# A nanobody against Pseudomonas protein RnfH

Target, RnfH: MADASIQIEVVYASVQRQVLKTVDVPTGSSVRQALALSGIDKEFPELDLSQCAVGIFGKVVTDPAARVLEAGERIEIYRLLVADPMEIRRLRAARAREKRGLPG

Starting nanobody (each chain is numbered sequentially): QVQLQESGGGLVQPGGSLRLSCAASGFDIGEWVMSWVRQAPGEGREWVSSIIGLNGQTYYADSVKGRFTIARDNVKNTLYLLMDSLKSDDTAVYYCARGGFPGIPRGASWGQGTQVTVSS

The two are predicted to dock like this:
């Protein structure tokens, strides 16, 4: 079997509906390249694939251009990132450490 | 080694409240999508709620919206499900899951579950 392409999945859920696509991409493709090949932004006008936060099986991908895919992985596009998610996470973690107990 | 340990289940009357906890070890829950999934007797698993590690954004199944709250404490590395206005239909084993996507559990790591029983 040639190793010229691999099969991966791309999923996004808007407020109204969820789409899961199976995509064949060249072996060695990054997450960013696979997102572009998927065409999922054509189905969801709110998506900006250059700015969206993504993960693989729930693990956040910090550099989608550098993350090389393996066959069978699922890219997940997370909704509504309008600010730097790393900075927001740092601020929330600092506040949680100070407060202790259940988040409200 | 990834471990997820649920607790806080029990017997409660309709209209009551419970708080479920999931102690996680071997990974940082702040880097992952974390979910609650339940399984009623004789039924398949039903996704309940998720929280995304980046910005804390939450998602809920329609059957629990307005009644359940997912939350996390990244310092204690613990996920919570606060359940209010419990109904008999909420009777199930509740599982904590790392990974998966809302409604798509494939690829997730699972805990052992905690039983919630809503009965008069």
């Amino acid at each position: 079997m040639a190793d010229a392409s691999i099969q991966i999945e791309v999923v996004y859920a808007s407020v109204q509906r969820q789409v899961l696509k199976t995509v064949d991409v060249p072996t060695g493709s990054s997450v960013r390249q696979a997102l572009a090949l998927s065409g999922i932004d054509k189905e969801f006008p709110e998506l900006d694939l250059s700015q969206c936060a993504v993960g693989i099986f729930g693990k956040v991908v910090t550099d989608p251009a550098a993350r090389v895919l393996e066959a069978g992985e699922r890219i997940e596009i997370y909704r509504l990132l309008v600010a730097d998610p790393m900075e927001i996470r740092r601020l929330r973690a600092a506040r949680a450490r100070e407060k202790r107990g259940l988040p409200g | 080694q990834v471990q997820l340990q649920e607790s806080g289940g029990g017997l409660v009357q309709p209209g009551g409240s419970l708080r479920l906890s999931c102690a996680a070890s071997g990974f940082d829950i702040g880097e992952w999508v974390m979910s609650w999934v339940r399984q009623a007797p004789g039924e398949g698993r039903e996704w309940v709620s998720s929280i995304i590690g980046l910005n804390g954004q939450t998602y809920y199944a329609d059957s629990v919206k307005g009644r359940f709250t997912i939350a996390r404490d990244n310092v204690k590395n613990t996920l919570y499900l606060l359940m209010d206005s419990l109904k008999s239909d909420d009777t199930a084993v509740y599982y904590c899951a790392r990974g998966g996507f809302p409604g798509i559990p494939r690829g997730a790591s699972w805990g052992q579950g905690t039983q919630v029983t809503v009965s008069s």

All structures and outcomes here are computed, so each verdict reflects a predicted interface rather than a measured affinity.

## The CDR1 and CDR2 loops

The first variant puts threonine in place of Trp32 and serine in place of Val33 in the binder. Trp32 rests against target Gly58 and Lys59, while Val33 touches target Tyr78 and shares a backbone hydrogen bond with Gly58. The variant is predicted to bind worse, leaving the starting design as the running best. No reliable pose emerges, perhaps because too much nonpolar surface is gone.

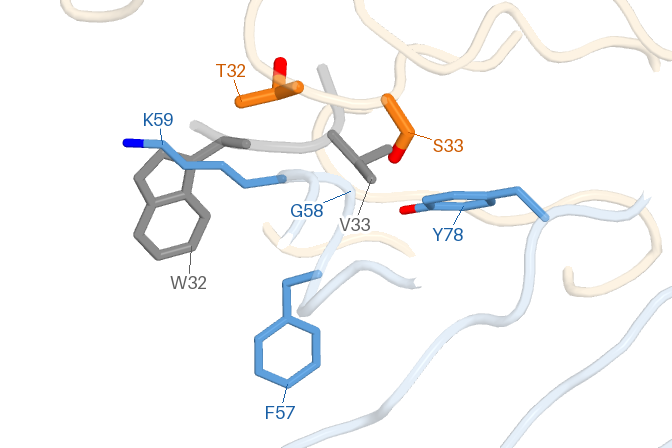
Thr32 and Ser33 (orange) replace the binder's old side chains (gray), with target Gly58, Lys59 and Tyr78 in blue. The close-ups each come from a single predicted structure, whose polar contacts are dashed; the text goes by what most predictions agree on, which may be fewer bonds.

Next come proline in place of Gly53, which has no steady target contact, and glutamate in place of Gln57, which touches target Leu80. This is a far better predicted binder and becomes the running best, carrying both substitutions forward. In a shifted pose, Pro53 meets target Val60 and Tyr78, and Glu57 forms a salt bridge with target Arg79. Two backbone-to-backbone hydrogen bonds appear, joining binder Asn55 to target Leu81 and binder Glu57 to target Arg79. Binder Tyr59 also bonds to the backbone of target Ala13. Proline may stiffen CDR2 for this backbone pairing, though neither substitution is tested alone.

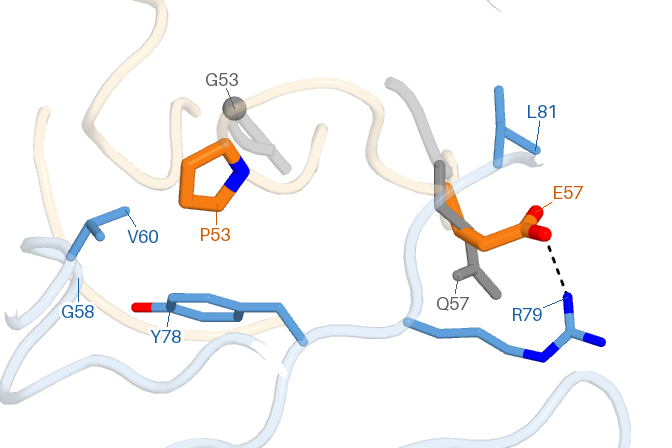
Binder substitutions Pro53 and Glu57, with target Val60, Tyr78, Arg79 and Leu81 and the old binder overlaid on the new pose.

## Ile52 and the CDR3 loop

Threonine in place of Ile52, which leans on target Tyr78, is paired with leucine in place of Pro102, which grazes target Gln18. The pair is far inferior by the score. Thr52 still touches Tyr78 and Leu102 reaches target Ala13 and Gln18, but the pose shifts and both CDR2 backbone bonds disappear, a plausible cause.

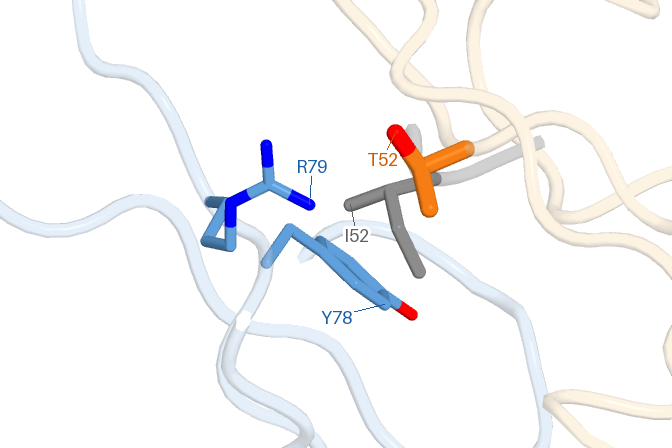
Threonine in place of binder Ile52, with target Tyr78 and Arg79.

Leucine in place of Pro102 is then tried alone, beside target Gln18. It is predicted to bind much worse than the running best. Leucine again meets target Ala13 and Gln18, while binder Tyr59 loses Ala13, suggesting that the new contact displaces a more useful one.

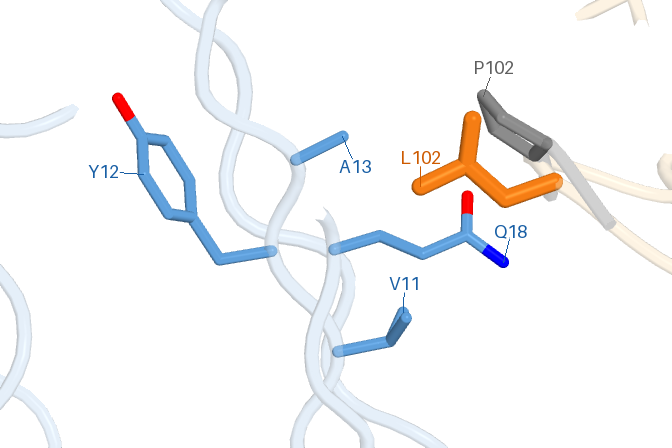
Leucine in place of binder Pro102, with target Ala13 and Gln18.

The other half, threonine in place of Ile52, alters only that neighbour of target Tyr78. It too gives a much poorer predicted binder. The Tyr78 contact survives, but both CDR2 backbone bonds go. Isoleucine's larger, nonpolar side chain may support the loop's position.

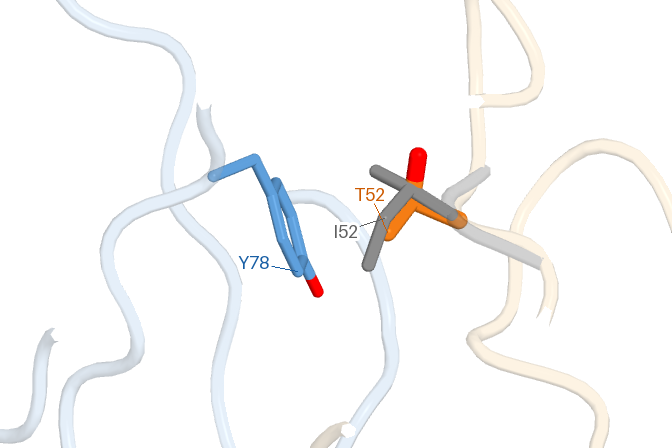
Threonine in place of binder Ile52, with target Tyr78 and the old binder overlaid.

Threonine in place of Ile52, against target Tyr78, returns with phenylalanine in place of Ile104, which brushes target Val11, Gln18, Leu20 and Arg74. By the score, the variant is far inferior. The ring settles against the first three, yet the CDR2 pairing is lost, as with threonine alone.

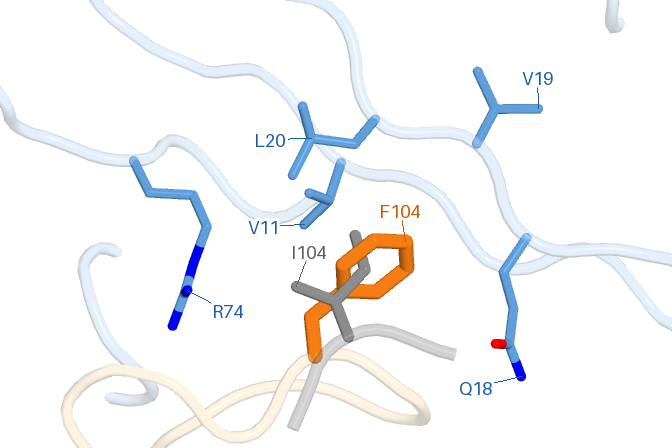
Phenylalanine in place of binder Ile104, with target Val11, Gln18 and Leu20.

## Contacts across the three loops

Histidine goes in place of Val33, by target Gly58 and Tyr78, and tyrosine in place of Arg106, which forms a salt bridge with target Glu9 and bonds to target Arg74. Predicted binding is much worse. His33 keeps Gly58 but loses Tyr78, while Tyr106 engages Arg74 without the salt bridge. Either loss could matter.

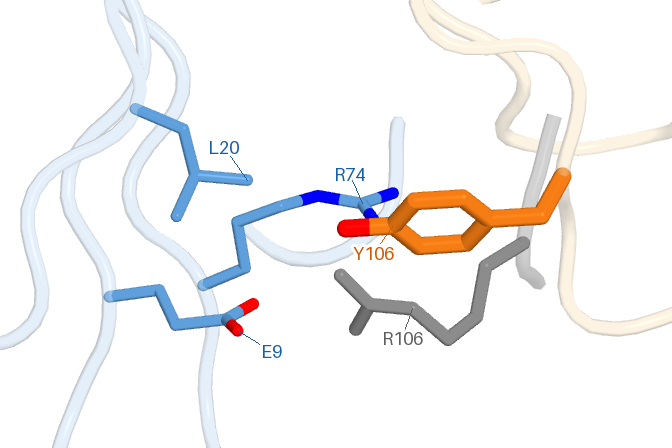
Tyrosine in place of binder Arg106, with target Glu9 and Arg74.

Tryptophan in place of Asp28, which lacks a steady contact, accompanies tyrosine in place of Phe101, which nestles among target Val11, Tyr12, Ala13, Gln18, Glu76 and Tyr78. The result is a poorer predicted binder. Trp28 reaches target Glu98, and Tyr101 bonds to the backbone of target Ala13 and Ile77. These gains apparently fail to offset losing the CDR2 pairing.

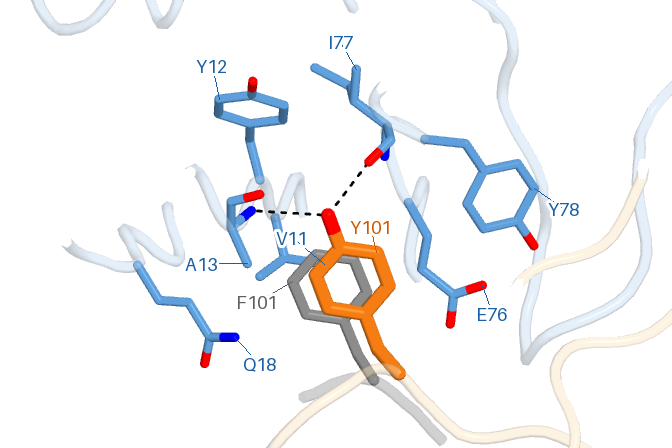
Tyrosine in place of binder Phe101, with target Ala13, Ile77 and Tyr78.

The next variant has isoleucine in place of Leu54, which contacts target Val60 and Leu80, and serine in place of Gly56, which skims target Arg79 through Leu81. It is far inferior by the score. Ile54 keeps only Val60, Ser56 finds no steady partner, and both CDR2 backbone bonds break. Either substitution could restrict the loop's shape.

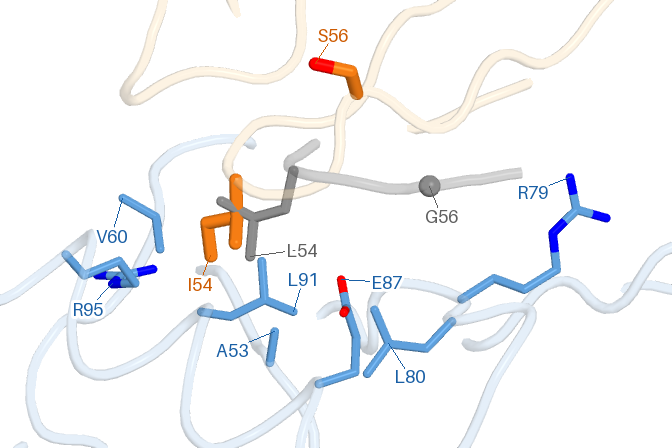
Binder substitutions Ile54 and Ser56, with target Val60, Arg79 and Leu80.

Aspartate is placed in place of both Val33, by target Gly58 and Tyr78, and Gly56, near target Arg79 through Leu81. This variant is predicted to bind far worse. Asp33 loses Tyr78, Asp56 has no steady contact, and the CDR2 pairing goes. Burying charge beside the target's aromatic ring may be costly, but the two effects cannot be separated.

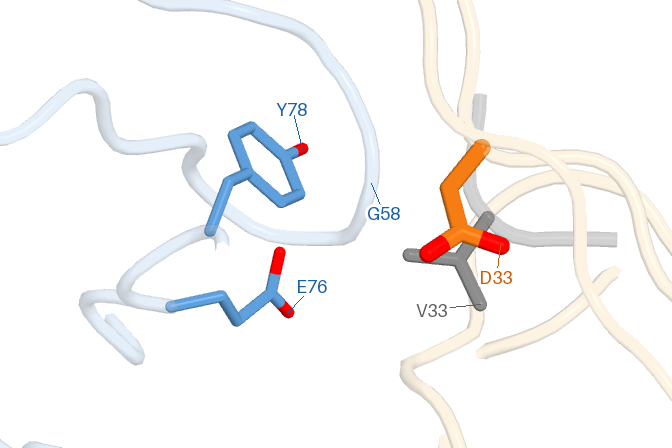
Aspartate in place of binder Val33, with target Gly58, Glu76 and Tyr78.

## CDR3 around target Ala13 and Gln18

Phenylalanine in place of Ile104 now comes alone, where isoleucine lightly touches target Val11, Gln18, Leu20 and Arg74. It makes a much poorer predicted binder. Local contacts grow, including a hydrogen bond to Arg74, but both CDR2 backbone bonds vanish. Extra bulk in one loop may unsettle another.

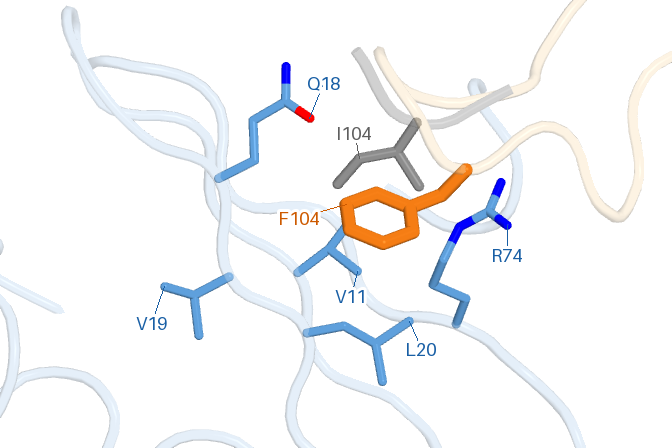
Phenylalanine in place of binder Ile104, with target Val11, Leu20 and Arg74 and the old binder overlaid.

Methionine in place of Phe101 puts a flexible chain where the ring meets target Ala13, Tyr78 and their neighbours. The score marks it as far inferior. The model cannot place the binder reliably, so the site may need a flat ring as well as nonpolar character.

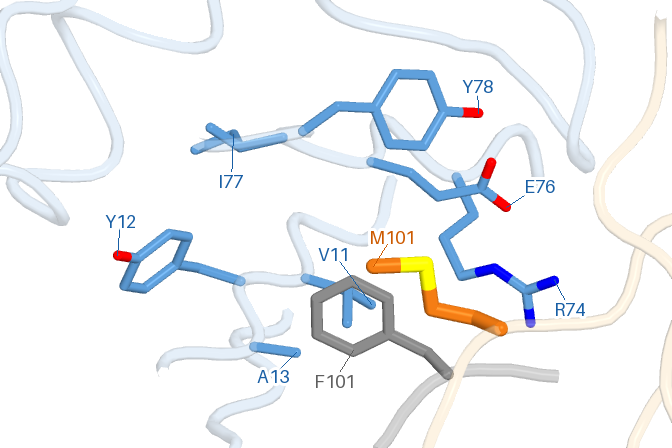
Methionine in place of binder Phe101, with target Val11, Ala13 and Tyr78.

Aspartate in place of Pro102 brings charge to a light contact with target Gln18. Binding is predicted to be much worse, and there is no dependable pose whose contacts could explain why.

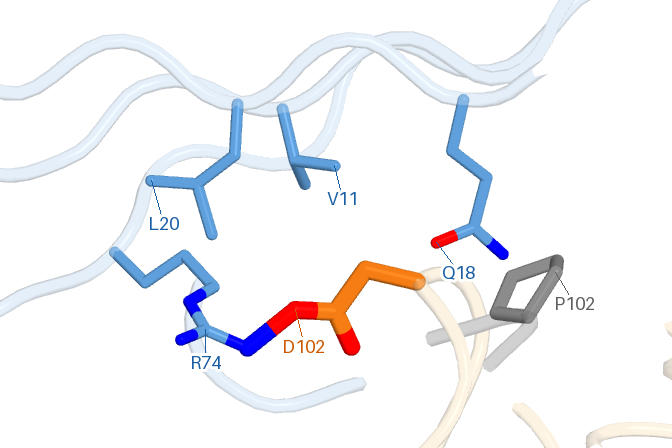
Aspartate in place of binder Pro102, with target Val11 and Gln18.

Glutamine in place of Pro102 offers target Gln18 a neutral, polar neighbour. This is also a far poorer predicted binder, with an uncertain pose. Since nonpolar, charged and polar replacements all lose, proline's value probably lies in shaping the loop.

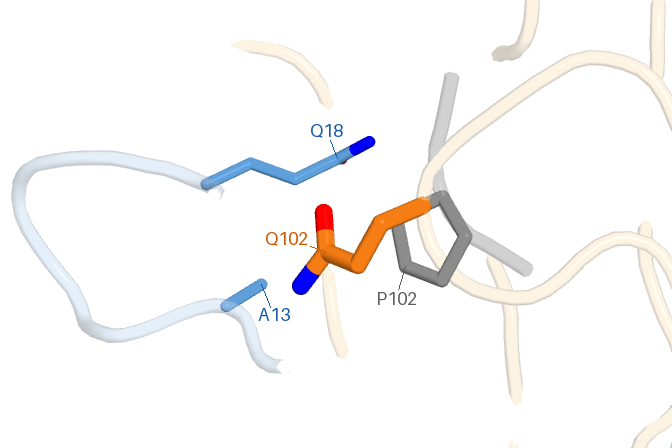
Glutamine in place of binder Pro102, with target Ala13 and Gln18.

Tryptophan in place of Phe101 enlarges the ring lying between target Val11 and Tyr78. It proves far inferior by the score. Trp101 keeps target Ala13, Glu76 and Tyr78 but loses Val11, Tyr12 and Gln18, and the CDR2 pairing breaks. The site seems sized for phenylalanine.

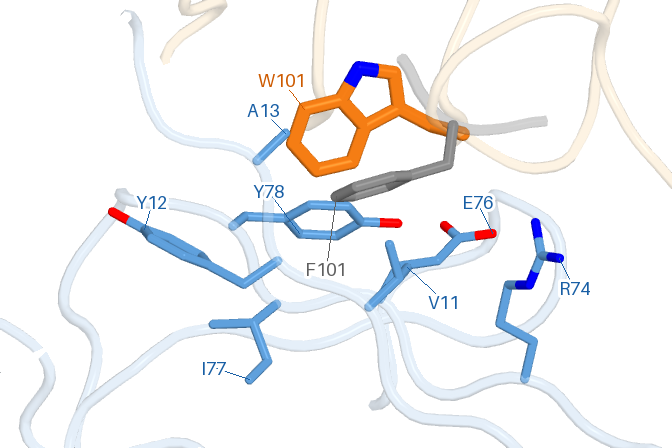
Tryptophan in place of binder Phe101, with target Ala13, Glu76 and Tyr78.

## CDR2 along target Arg79 to Leu81

Phenylalanine in place of Gly56 adds a ring where the binder skims target Arg79 through Leu81. It is predicted to bind much worse. The ring reaches target Ala94, the pose shifts, and binder Pro53 and Asn55 lose target Tyr78 and Leu81, respectively. Accommodating the ring probably displaces the loop.

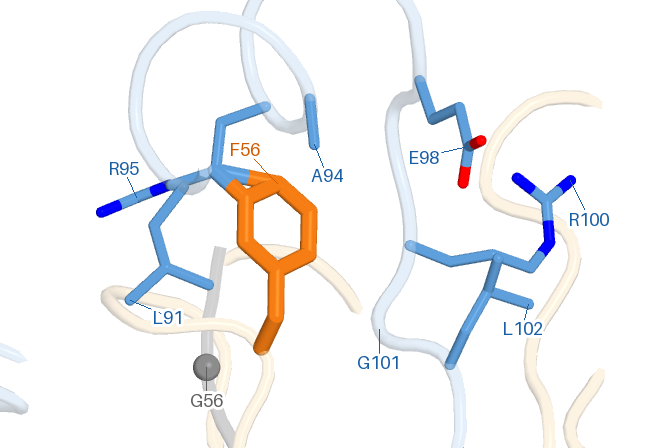
Phenylalanine in place of binder Gly56, with target Leu91, Ala94 and Arg95 and the old binder overlaid.

Tyrosine in place of Glu57 and asparagine in place of Tyr59 change the residues bonded to target Arg79 and Ala13, respectively. A far poorer predicted binder results. In a shifted pose, Tyr57 still contacts target Arg79 and Leu81, but the backbone pairing is gone and Asn59 misses Ala13. Both losses may contribute.

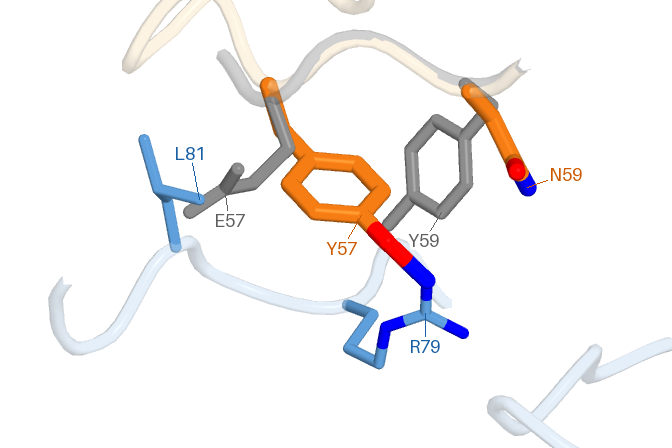
Binder substitutions Tyr57 and Asn59, with target Arg79 and Leu81 and the old binder overlaid.

Glutamine in place of Gly56 adds a flexible side chain beside target Arg79 through Leu81. The variant is inferior by the score. Gln56 merely brushes Leu81, and both CDR2 backbone bonds are lost. Every variant replacing this glycine loses, suggesting that the loop needs its small size or backbone freedom.

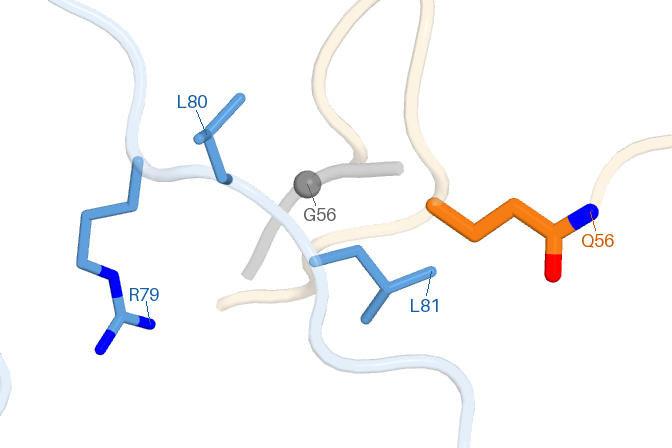
Glutamine in place of binder Gly56, with target Arg79, Leu80 and Leu81.

Alanine in place of Glu57 shortens a residue that touches target Leu81 and holds target Arg79 by a salt bridge and a backbone bond. It is predicted to bind better and becomes the running best. Ala57 keeps the backbone bond and both packing contacts, while binder Tyr59 gains a hydrogen bond to Arg79. The salt bridge appears dispensable, and removing it may free Arg79 for that new partner.

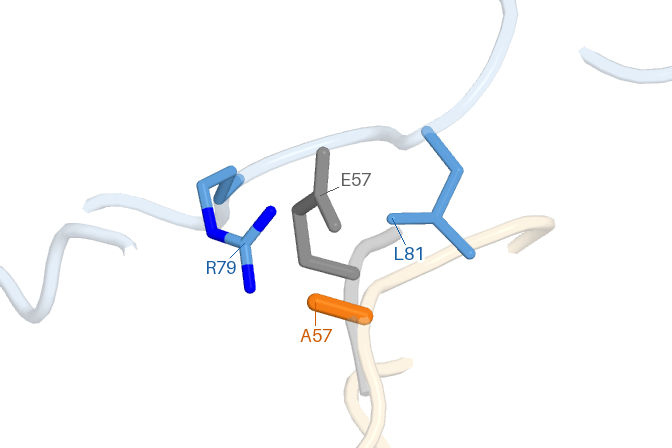
Alanine in place of binder Glu57, with target Arg79 and Leu81.

## The whole interface

The best design overall carries proline in place of Gly53 and alanine in place of Gln57, and is predicted to bind far better than the start, with a confidently modelled interface.

Final nanobody: QVQLQESGGGLVQPGGSLRLSCAASGFDIGEWVMSWVRQAPGEGREWVSSIIPLNGATYYADSVKGRFTIARDNVKNTLYLLMDSLKSDDTAVYYCARGGFPGIPRGASWGQGTQVTVSS

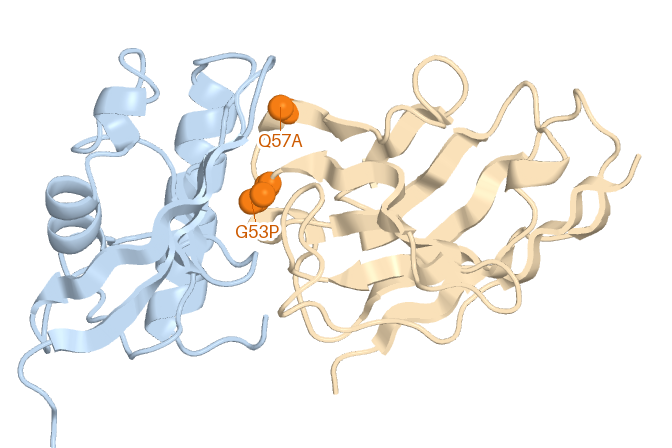
The final complex, with the target pale blue, the binder pale orange and side chains differing from the start as orange spheres.

The predictions favor a binder that pairs with RnfH's backbone: binder Glu31 and Val33 with target Val60 and Gly58, and binder Asn55 and Ala57 with target Leu81 and Arg79. They favor nonpolar Val33, Ile52 and Pro53 around target Tyr78, and Leu54 against target Val60. The binder's Phe101 supplies a well-fitted ring, Trp32 covers target Gly58 and Lys59, Tyr59 links target Ala13 and Arg79, and Arg106 offers positive charge to target Glu9.

They disfavor replacing binder Gly56 or Pro102, putting polar side chains at binder positions 33 or 52, and adding bulk at 101 or 104. Above all, they favor keeping the CDR2 backbone pairing over gaining side-chain contacts at its expense.